# Design review: an antibody Fv against a Rad60/SUMO-like domain

The target is a Rad60/SUMO-like domain-containing protein from Brassiceae: MMRSKRCRAPQEKITLKVTNLEDEGKDVYEIGVHVHLERLMLDYCQRRNLDYTTLSFIFNGTFIRPLQTPAQLMMENDDIIDTVMDQGSAGTNEGTA

The starting Fv is: VH: QVQLQESGPGLVKPSETLSLTCTVSGFSISGTYWHWVRQAPGKGLEWLGVIDGDGTTHYNTPFTSRLTISVDTSKNQFSLKLSSVTAADTAVYYCARLKTNAFDHWGQGTLVTVSS VL: EIVLTQSPDFQSVTPKEKVTITCRASQSAIRELHWYQQKPDQSPKLLIKHISTLESGIPSRFSGSGSGTDFTLTINSLEAEDAATYYCQQDLMTPFTFGQGTKLEIK

Predicted complex (target, then binder):
Amino acid sequence: MMRSKRCRAPQEKITLKVTNLEDEGKDVYEIGVHVHLERLMLDYCQRRNLDYTTLSFIFNGTFIRPLQTPAQLMMENDDIIDTVMDQGSAGTNEGTA
Amino acid sequence: QVQLQESGPGLVKPSETLSLTCTVSGFSISGTYWHWVRQAPGKGLEWLGVIDGDGTTHYNTPFTSRLTISVDTSKNQFSLKLSSVTAADTAVYYCARLKTNAFDHWGQGTLVTVSS
Amino acid sequence: EIVLTQSPDFQSVTPKEKVTITCRASQSAIRELHWYQQKPDQSPKLLIKHISTLESGIPSRFSGSGSGTDFTLTINSLEAEDAATYYCQQDLMTPFTFGQGTKLEIK
């Protein structure tokens, strides 16, 4: 028996804005609150032709990890995710906590 | 002290379902991410998938049709089910914790043999 | 998928010598690169996280370094107890992946 409820996601979605420190543009995303943020981060890099492995995404002063969700980070509509190029610095939350 | 312990049958017949449970002590299962990793005899480590304490999952691509990971917060446990097993699924199965810094805690591992 | 390729696959080593194990990643830069030790019949044990940060309780003879696609685990004065298989691992991008392992044996 197929578990048709895997298509189940409650439709609760939020709008998030991703900023680029090199310009003032904001990319707007709609994402389900239980979706892993890796999806948003990869889509951002694809659309901007950026290498995902060289970029860090920051919310509330901490790096976003690929398996975190908007709900887990308590994100709300119009919340801002900052991006920064990872220049080999310690990209850990120890530096921001 | 955080401890993880795998439990379940060590022998499974081909085409049946492999089922394992990881019991977590010393830390609330709702706090981090819980993983299954396996290692075939004499081979390297293979990541299978993850569940967090609220039941959100992600599976490694080859396993998306056969793998189910679930959590029972009342028992502080998470579980693995792998359906339609073959001899290729014979391995030591580990449960592991990822907090913010790599896999810092591993279970002892349990060998599961798929054999008629 | 980020593929991690270790070198060498196997090395027979003499106590007190310096040992170097490399891990090469298929993407141009990885910041979430970690090292594990696995002794026979044991589970993996975290040694080094985030390229170079030594996990608590790990002897200072272990160190990690690297940038770009090339990463190194170093054991500066090998002890007999260091005979084990060593793995690099990334958790920057799903699926999370391990290197194929490097086995160290004592001569």
């Amino acid at each position: 028996m197929m578990r048709s409820k895997r298509c189940r996601a409650p439709q609760e979605k939020i709008t998030l804005k991703v900023t680029n420190l090199e310009d003032e543009g904001k990319d707007v995303y709609e994402i389900g609150v239980h979706v892993h943020l890796e999806r948003l981060m990869l889509d951002y890099c694809q659309r901007r032709n950026l290498d995902y492995t060289t970029l860090s995404f920051i919310f509330n002063g901490t790096f976003i990890r690929p398996l975190q969700t908007p709900a887990q980070l308590m994100m709300e509509n119009d919340d801002i995710i900052d991006t920064v190029m990872d220049q080999g610095s310690a990209g850990t939350n120890e530096g921001t906590a | 002290q955080v401890q993880l312990q795998e439990s379940g049958p060590g022998l499974v017949k081909p085409s049946e379902t492999l089922s394992l449970t990881c019991t977590v002590s010393g830390f609330s299962i709702s706090g981090t991410y819980w993983h299954w990793v396996r290692q075939a005899p004499g081979k390297g480590l293979e990541w299978l998938g993850v569940i967090d304490g609220d039941g959100t999952t992600h599976y490694n691509t080859p396993f998306t049709s056969r793998l189910t990971i679930s959590v029972d917060t009342s028992k502080n446990q998470f579980s693995l089910k792998l359906s339609s097993v073959t001899a290729a699924d014979t391995a030591v199965y580990y449960c592991a914790r990822l907090k913010t810094n790599a896999f810092d805690h591993w279970g002892q591992g349990t060998l599961v043999t798929v054999s008629s | 998928e980020i593929v991690l390729t270790q070198s060498p696959d196997f090395q027979s080593v003499t106590p007190k010598e310096k040992v170097t194990i490399t891990c090469r990643a298929s993407q141009s830069a990885i910041r979430e690169l970690h090292w594990y030790q696995q002794k026979p019949d044991q589970s993996p044990k975290l040694l080094i996280k985030h390229i170079s940060t030594l996990e608590s309780g790990i002897p200072s003879r272990f160190s990690g370094s690297g940038s770009g696609t090339d990463f190194t685990l170093t054991i500066n004065s090998l002890e007999a107890e260091d005979a084990a298989t060593y793995y690099c691992q990334q958790d920057l991008m799903t699926p999370f992946t391990f290197g194929q392992g490097t086995k160290l044996e004592i001569k």

Numbering is sequential along each chain. Binder residues are marked VH or VL, and all others belong to the target. Every structure and outcome here is a computed view of the interface, with no laboratory measurement behind it.

At the starting site, VH Tyr33, VH Val50 and VL Phe96 gather around target Leu67, while VH Tyr33 and VH Asp52 hydrogen-bond to Gln72. CDR-H2 rests against His36. CDR-L3 covers Tyr52 and Thr53 and hydrogen-bonds to Glu38, and CDR-L1 forms salt bridges with Arg65 and Asp86. Each trial modifies the incumbent, the best design so far.

## 1. VH Thr57 and VL Leu92

With arginine in place of VH Thr57 and aspartate in place of VL Leu92, predicted binding is worse than the incumbent's. VL Leu92 lies against target Tyr52 and Thr53, with a backbone hydrogen bond to Tyr52, whereas VH Thr57 only grazes His36. The variant cannot be placed reliably. A charge replacing the leucine's nonpolar surface is a plausible cost, but neither swap is isolated.

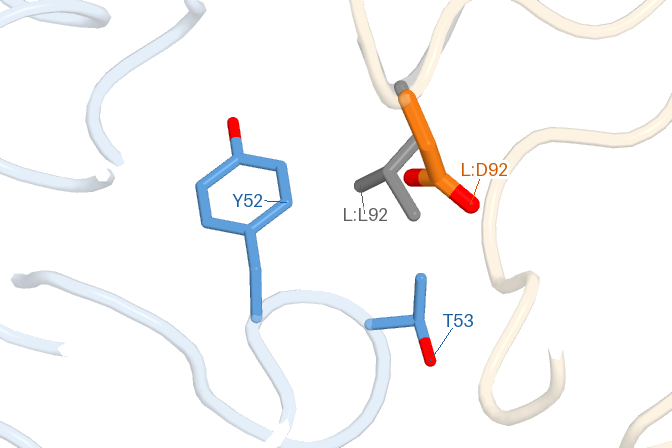
Aspartate (orange) in place of VL Leu92 (gray), laid onto the earlier pose beside target Tyr52 and Thr53 (blue). The close-ups each come from a single predicted structure, whose polar contacts are dashed; the description keeps to bonds found in a majority of the models.

## 2. VH Leu98 and VL Ile30

Once aspartate stands in place of VH Leu98 and lysine in place of VL Ile30, affinity is expected to be higher. VL Ile30 has no stable contact, but the longer, positive lysine lies along target Thr53, hydrogen-bonds to the Leu55 backbone and forms a salt bridge with Asp86. VH position 98 makes no lasting contact either way, so the lysine is the likelier contributor.

The pose shifts: VH Thr56 gains a hydrogen bond to the His34 backbone and VH Asn101 meets Arg65, while VL Ser28 releases Asp51 and VL Arg31 releases Asp86. Both swaps carry forward.

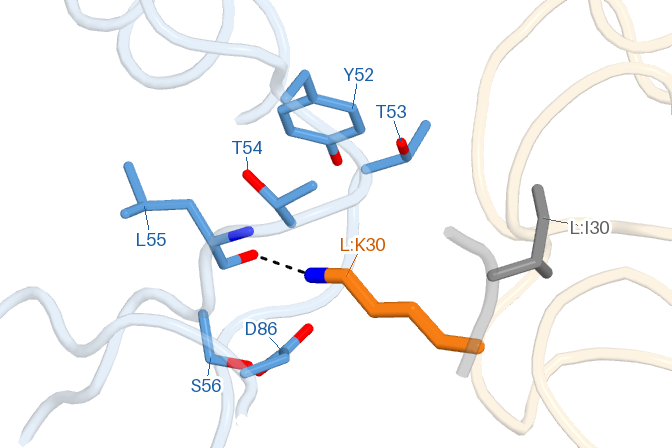
Lysine in place of VL Ile30, with target Thr53, Leu55 and Asp86.

## 3. VH Lys99, VL Arg31 and VL Leu92

With methionine in place of VH Lys99, tyrosine in place of VL Arg31 and threonine in place of VL Leu92, modelled binding deteriorates sharply. In a shifted pose, VL position 31 trades a salt bridge with target Glu94 for packing against Phe63 and Arg65. VL Thr92 makes a backbone hydrogen bond to Tyr52 but lacks the leucine's contact with Thr53. VH position 99 has no settled contact before or after. The new aromatic packing apparently cannot repay the losses.

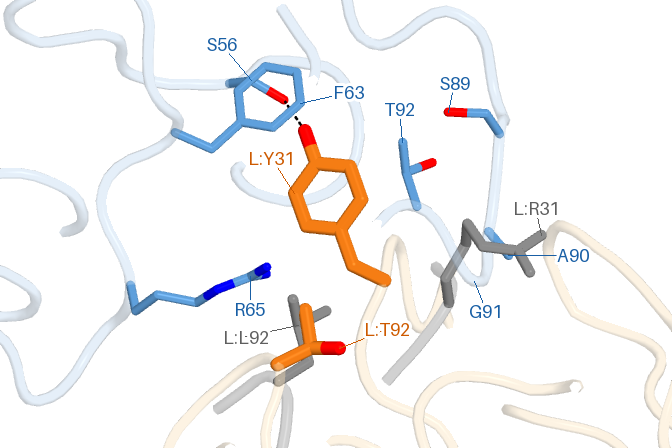
Tyrosine in place of VL Arg31 and threonine in place of VL Leu92, with target Ser56, Phe63 and Arg65.

## 4. VH Gly55, Thr57 and Asn101

With asparagine in place of VH Gly55, glutamate in place of VH Thr57 and glycine in place of VH Asn101, predicted affinity goes up. VH Glu57 forms a salt bridge with Arg8 in the target's basic N-terminal stretch, where threonine only brushes His36. VH Asn55 also comes just within reach of Arg8, while VH Gly101 gives up most of the contact with Arg65. The pose moves, and VH Tyr33 settles against Gln72. Charge pairing may help, though the credit cannot be divided. All three swaps carry forward.

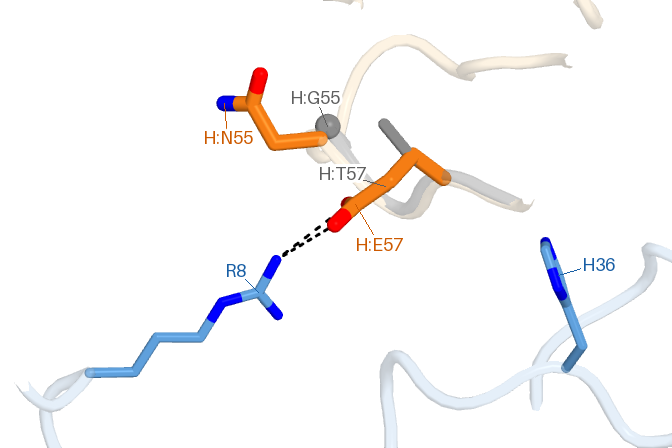
Glutamate in place of VH Thr57 and asparagine in place of VH Gly55, near target Arg8 and His36, with the old binder laid onto the new pose.

## 5. VH Thr32

The binder bearing asparagine in place of VH Thr32 is predicted to outperform the incumbent. Neither residue holds a contact with the target, and neighbouring VH Tyr33 loses a hydrogen bond to the Leu67 backbone. The contacts do not explain the gain. The swap carries forward.

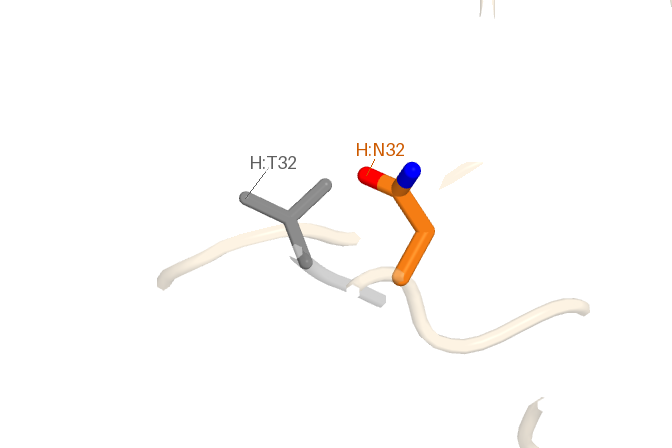
Asparagine in place of VH Thr32, with no target residue near enough to draw.

## 6. VH Tyr33, VL Ser28 and VL Phe96

With lysine in place of VH Tyr33, glycine in place of VL Ser28 and histidine in place of VL Phe96, computed binding is far worse than the incumbent's. Both original aromatic rings press on target Leu67, and the tyrosine also hydrogen-bonds to Gln72. VL Ser28 merely skims Thr53. No dependable pose emerges, but more polar side chains probably make a poorer pocket for the leucine.

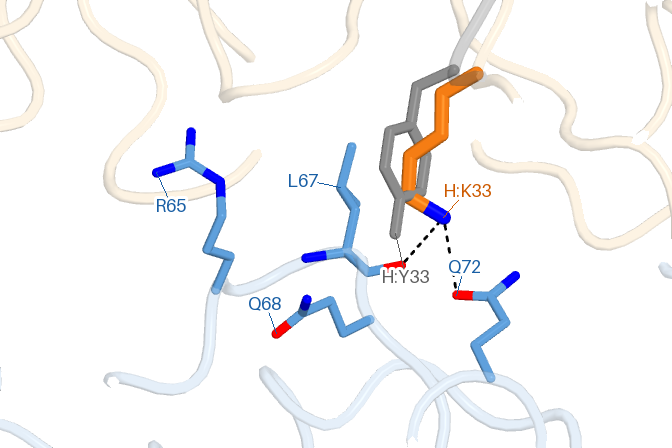
Lysine in place of VH Tyr33, with target Leu67 and Gln72.

## 7. VH Tyr33, VH Asn55 and VL Leu92

Once the sequence has glutamine in place of VH Tyr33, methionine in place of VH Asn55 and tryptophan in place of VL Leu92, expected affinity is much lower. The variant's placement is uncertain. Glutamine lacks the ring that covers target Leu67 and Gln72, and tryptophan may be too bulky beside Thr53. VH Asn55 bonds to Arg8 through its backbone, which methionine could in principle also do.

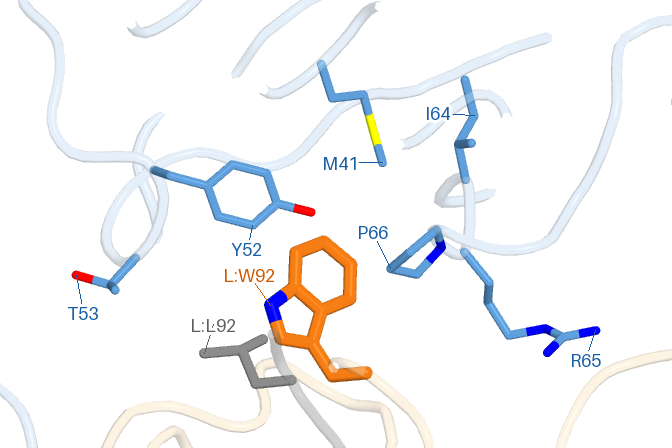
Tryptophan in place of VL Leu92, with target Tyr52, Thr53 and Pro66.

## 8. VH Glu57 and VL Thr94

With glutamine in place of VH Glu57 and glutamate in place of VL Thr94, predicted binding deteriorates severely. VL Thr94 fits against target Glu38 and hydrogen-bonds to it through both backbone and side chain. Glutamate would put like charges together, although there is no trustworthy pose to confirm this. In this incumbent, VH Glu57 no longer shows its bridge to Arg8 and only grazes His36, so the VL swap is the stronger suspect.

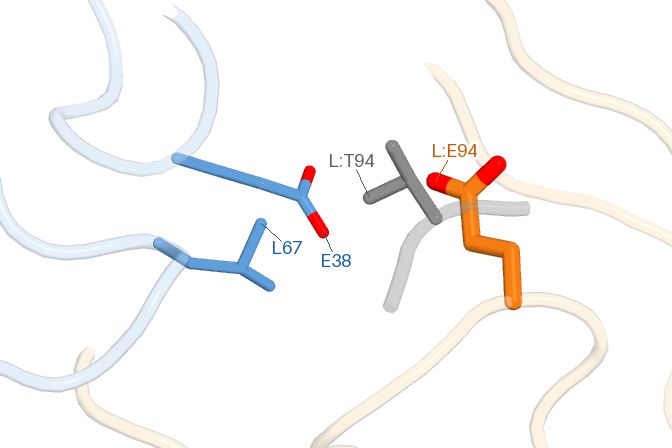
Glutamate in place of VL Thr94, with target Glu38 and Leu67.

## 9. VH Thr100, VL Leu92 and VL Thr94

With proline in place of both VH Thr100 and VL Leu92, and serine in place of VL Thr94, predicted affinity goes down steeply. The new contacts cannot be assigned. Proline restricts the backbone and could distort CDR-L3 where it bonds to target Tyr52, or CDR-H3 where it brushes Arg65. Serine keeps a hydroxyl for Glu38, so its own effect is hard to judge in this company.

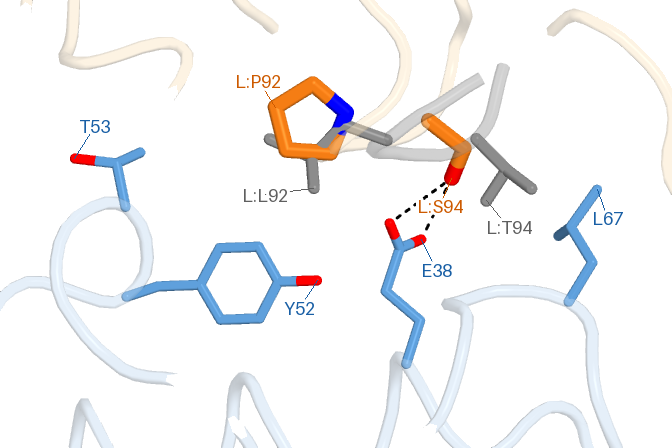
Proline in place of VL Leu92 and serine in place of VL Thr94, with target Glu38, Tyr52 and Thr53.

## 10. VH Tyr33 and VL Thr94

The binder bearing glutamine in place of VH Tyr33 and glycine in place of VL Thr94 is predicted to underperform the incumbent by a wide margin. It lacks both the ring that meets target Leu67 and Gln72 and the hydroxyl that meets Glu38. Weakening the hold of both chains at once may be why it finds no convincing pose.

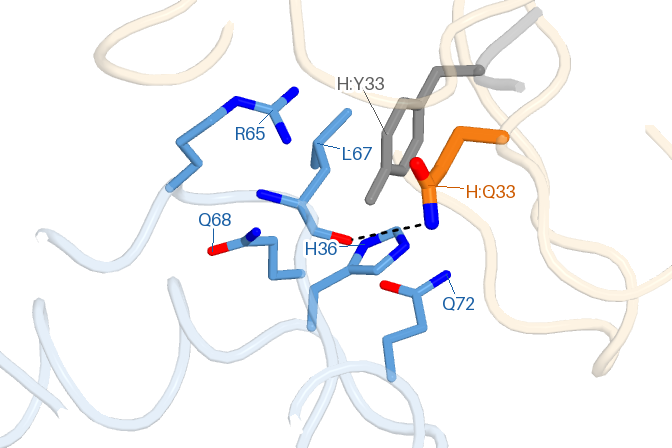
Glutamine in place of VH Tyr33, with target Leu67, Gln68 and Gln72.

## 11. VH Tyr33, VH Asp98 and VL Asp91

With isoleucine in place of VH Tyr33, glutamate in place of VH Asp98 and glycine in place of VL Asp91, modelled binding is worse than the incumbent's. Isoleucine preserves packing against target Leu67 but loses Gln72. The other swapped positions remain marginal, and VH Thr100 moves against Arg65. The decline is milder than in trials with lysine or glutamine at VH position 33, suggesting that nonpolar bulk does part of tyrosine's job, though the accompanying swaps differ.

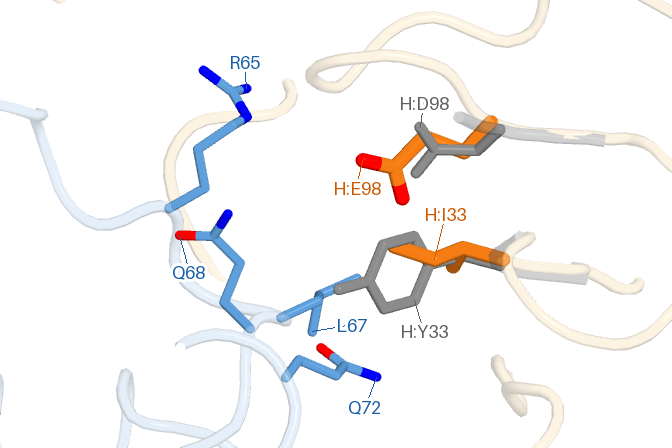
Isoleucine in place of VH Tyr33 and glutamate in place of VH Asp98, with target Arg65, Leu67 and Gln72.

## 12. VH Asn55, Thr56 and Lys99

Once glycine is in place of VH Asn55, asparagine in place of VH Thr56 and leucine in place of VH Lys99, affinity is expected to be far lower. The backbone bonds from VH positions 55 and 99 to target Arg8 and Arg65 survive. VH Thr56, however, nestles among His34, His36 and Thr69 and bonds to the His34 backbone, whereas asparagine keeps only His36. The pose shifts, and packing is lost between VH Tyr33 and Gln72 and between VH Asp54 and His34. A loosened CDR-H2 is a reasonable inference.

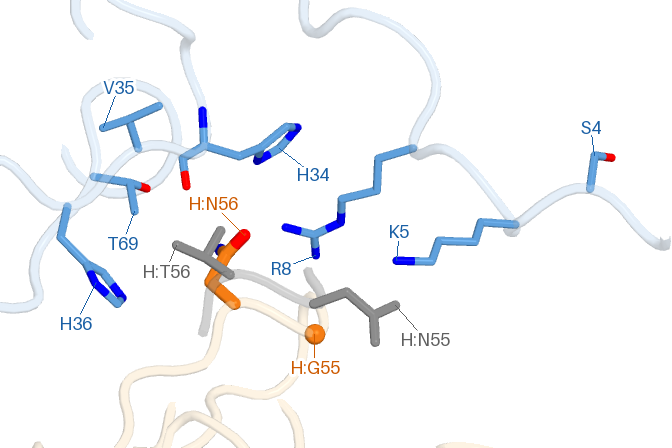
Asparagine in place of VH Thr56 and glycine in place of VH Asn55, with target Arg8, His34, His36 and Thr69.

## 13. VH Asp52

With tyrosine in place of VH Asp52, computed binding deteriorates greatly. The ring leans on target Gln72 but loses aspartate's hydrogen bond to it. The binder shifts, costing VH Asp54 its packing and VH Thr56 its hydrogen bond at His34. New links from VH Asp98 to Arg65 and from VL Lys30 to the target Tyr52 backbone do not compensate. Tyrosine seems too large for this position.

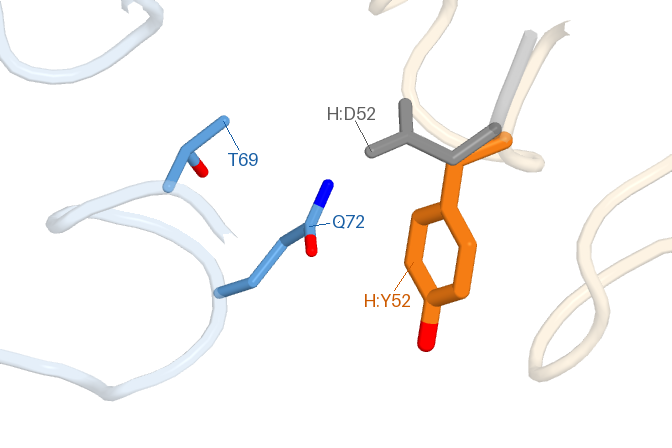
Tyrosine in place of VH Asp52, with target Thr69 and Gln72.

## 14. VH Asp52

With asparagine in place of VH Asp52, predicted affinity goes down. Asparagine keeps the hydrogen bond to target Gln72 and adds others to His36 and the Leu67 backbone, while VH Asp54 gains one to His34. These richer contacts do not account for the result. Since the side chains are nearly the same size, aspartate's negative charge may matter.

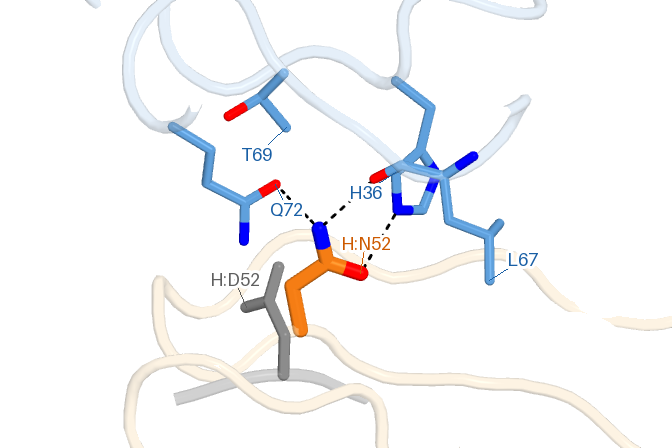
Asparagine in place of VH Asp52, with target His36, Leu67 and Gln72.

## 15. VH Asn55, VH Thr100 and VL Thr94

The binder bearing threonine in place of VH Asn55, isoleucine in place of VH Thr100 and valine in place of VL Thr94 is predicted to fall far behind the incumbent. Its pose is unresolved. Valine matches threonine's shape but has no hydroxyl to offer target Glu38, which points to that hydrogen bond as important. The VH swaps, near Arg8 and Arg65, could also contribute.

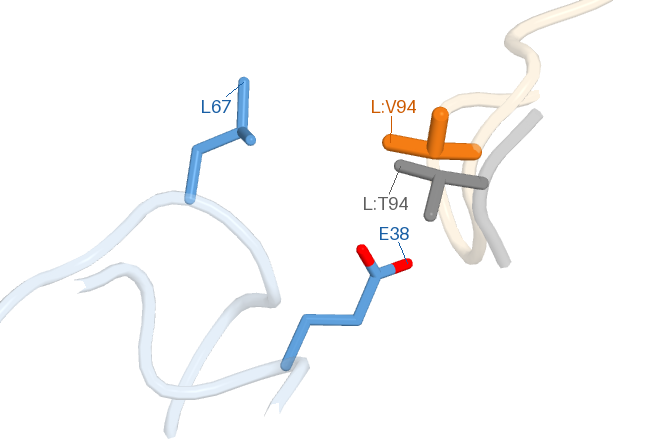
Valine in place of VL Thr94, with target Glu38 and Leu67.

## 16. VH Asp98 and Gly101

With leucine in place of VH Asp98 and aspartate in place of VH Gly101, predicted binding is worse than the incumbent's. The positions lose their faint contacts with target Leu67 and Arg65, respectively, while VH Thr100 gains packing against Arg65. The new aspartate forms no salt bridge with that arginine. Such small changes leave the result largely unexplained.

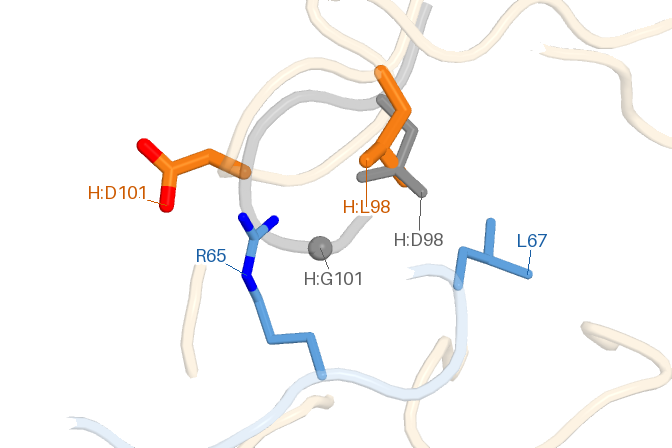
Leucine in place of VH Asp98 and aspartate in place of VH Gly101, with target Arg65 and Leu67.

## 17. VH Glu57, VL Ser28 and VL Phe96

Once the sequence has aspartate in place of VH Glu57, asparagine in place of VL Ser28 and proline in place of VL Phe96, expected affinity is much lower. VH Asp57 hydrogen-bonds to target Ser4 and pairs with Arg6, VH Asp98 pairs with Arg65, and VL position 28 still skims Thr53. VL Pro96, however, leaves Leu67 without its phenylalanine partner. That loss, or proline's effect on the loop, probably outweighs the polar gains.

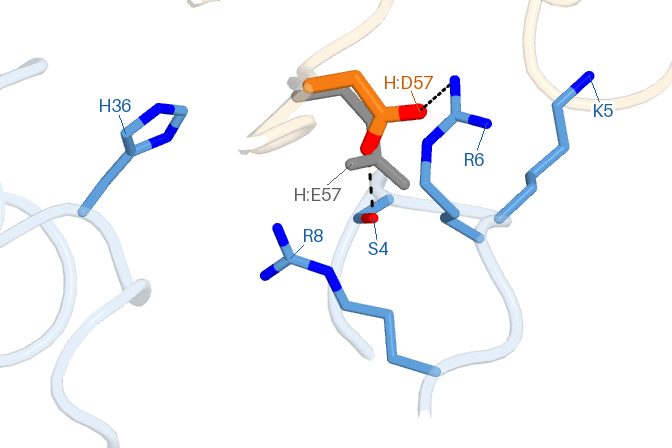
Aspartate in place of VH Glu57, with target Ser4, Arg6, Arg8 and His36.

## 18. VH Thr56

With asparagine in place of VH Thr56, modelled binding deteriorates. Asparagine still touches target His34 and His36 and gains a hydrogen bond to Arg8, but loses Thr69 and the bond to the His34 backbone. As in trial 12, VH Tyr33 and VH Asp54 lose packing against Gln72 and His34. The swap is therefore costly by itself, probably because threonine's compact branch and hydroxyl fit this spot more closely.

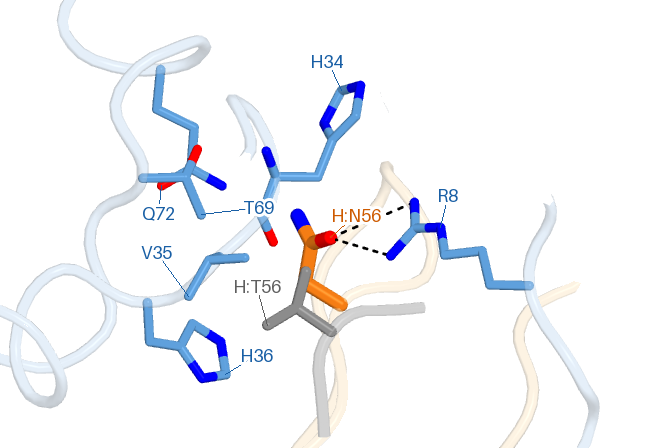
Asparagine in place of VH Thr56, with target Arg8, His34, His36 and Thr69.

## The resulting design and what the target wants

The best design overall comes from trial 5, and its predicted binding is far better than that of the start. It carries VH Asn32, VH Asn55, VH Glu57, VH Asp98, VH Gly101 and VL Lys30.

Its sequence is: VH: QVQLQESGPGLVKPSETLSLTCTVSGFSISGNYWHWVRQAPGKGLEWLGVIDGDNTEHYNTPFTSRLTISVDTSKNQFSLKLSSVTAADTAVYYCARDKTGAFDHWGQGTLVTVSS VL: EIVLTQSPDFQSVTPKEKVTITCRASQSAKRELHWYQQKPDQSPKLLIKHISTLESGIPSRFSGSGSGTDFTLTINSLEAEDAATYYCQQDLMTPFTFGQGTKLEIK

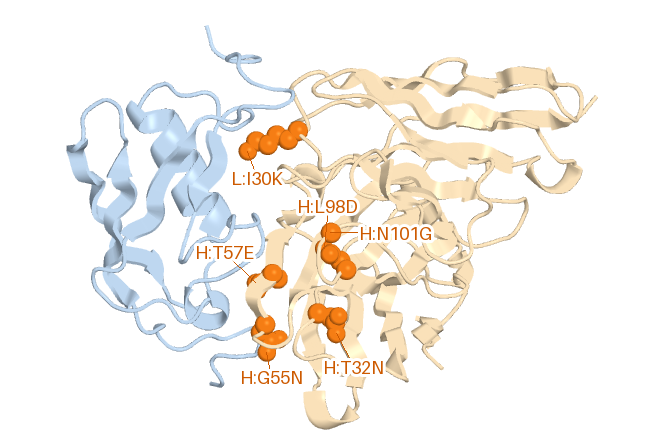
The whole final complex, with the target in pale blue, the binder in pale orange and side chains that differ from the start as orange spheres.

The predictions favor a nonpolar pocket for target Leu67, built from aromatic VH Tyr33 and VL Phe96 together with VH Val50. Around it they favor short polar side chains: VH Asp52 for Gln72, VH Thr56 for the His34 backbone and VL Thr94 for Glu38. Single swaps support the first two, while the case for VL Thr94 and the aromatics rests on combined swaps.

Toward the edge, the favored designs have VL Leu92 and VL Met93 against target Thr53 and Tyr52, and a long cationic side chain at VL position 30 reaching Asp86. They also have VH Asn55 and VH Glu57 near the basic N-terminus, although the glutamate's salt bridge is not constant. VH Asn32 is favored for no visible reason.

The predictions argue against polar replacements around target Leu67, an acid or a missing hydroxyl opposite Glu38, bulk or loss of charge at VH position 52, and new prolines in CDR-L3. Extra polar contacts elsewhere, such as the bridge from VH Asp98 to Arg65, do not rescue predicted binding once these central interactions are disturbed.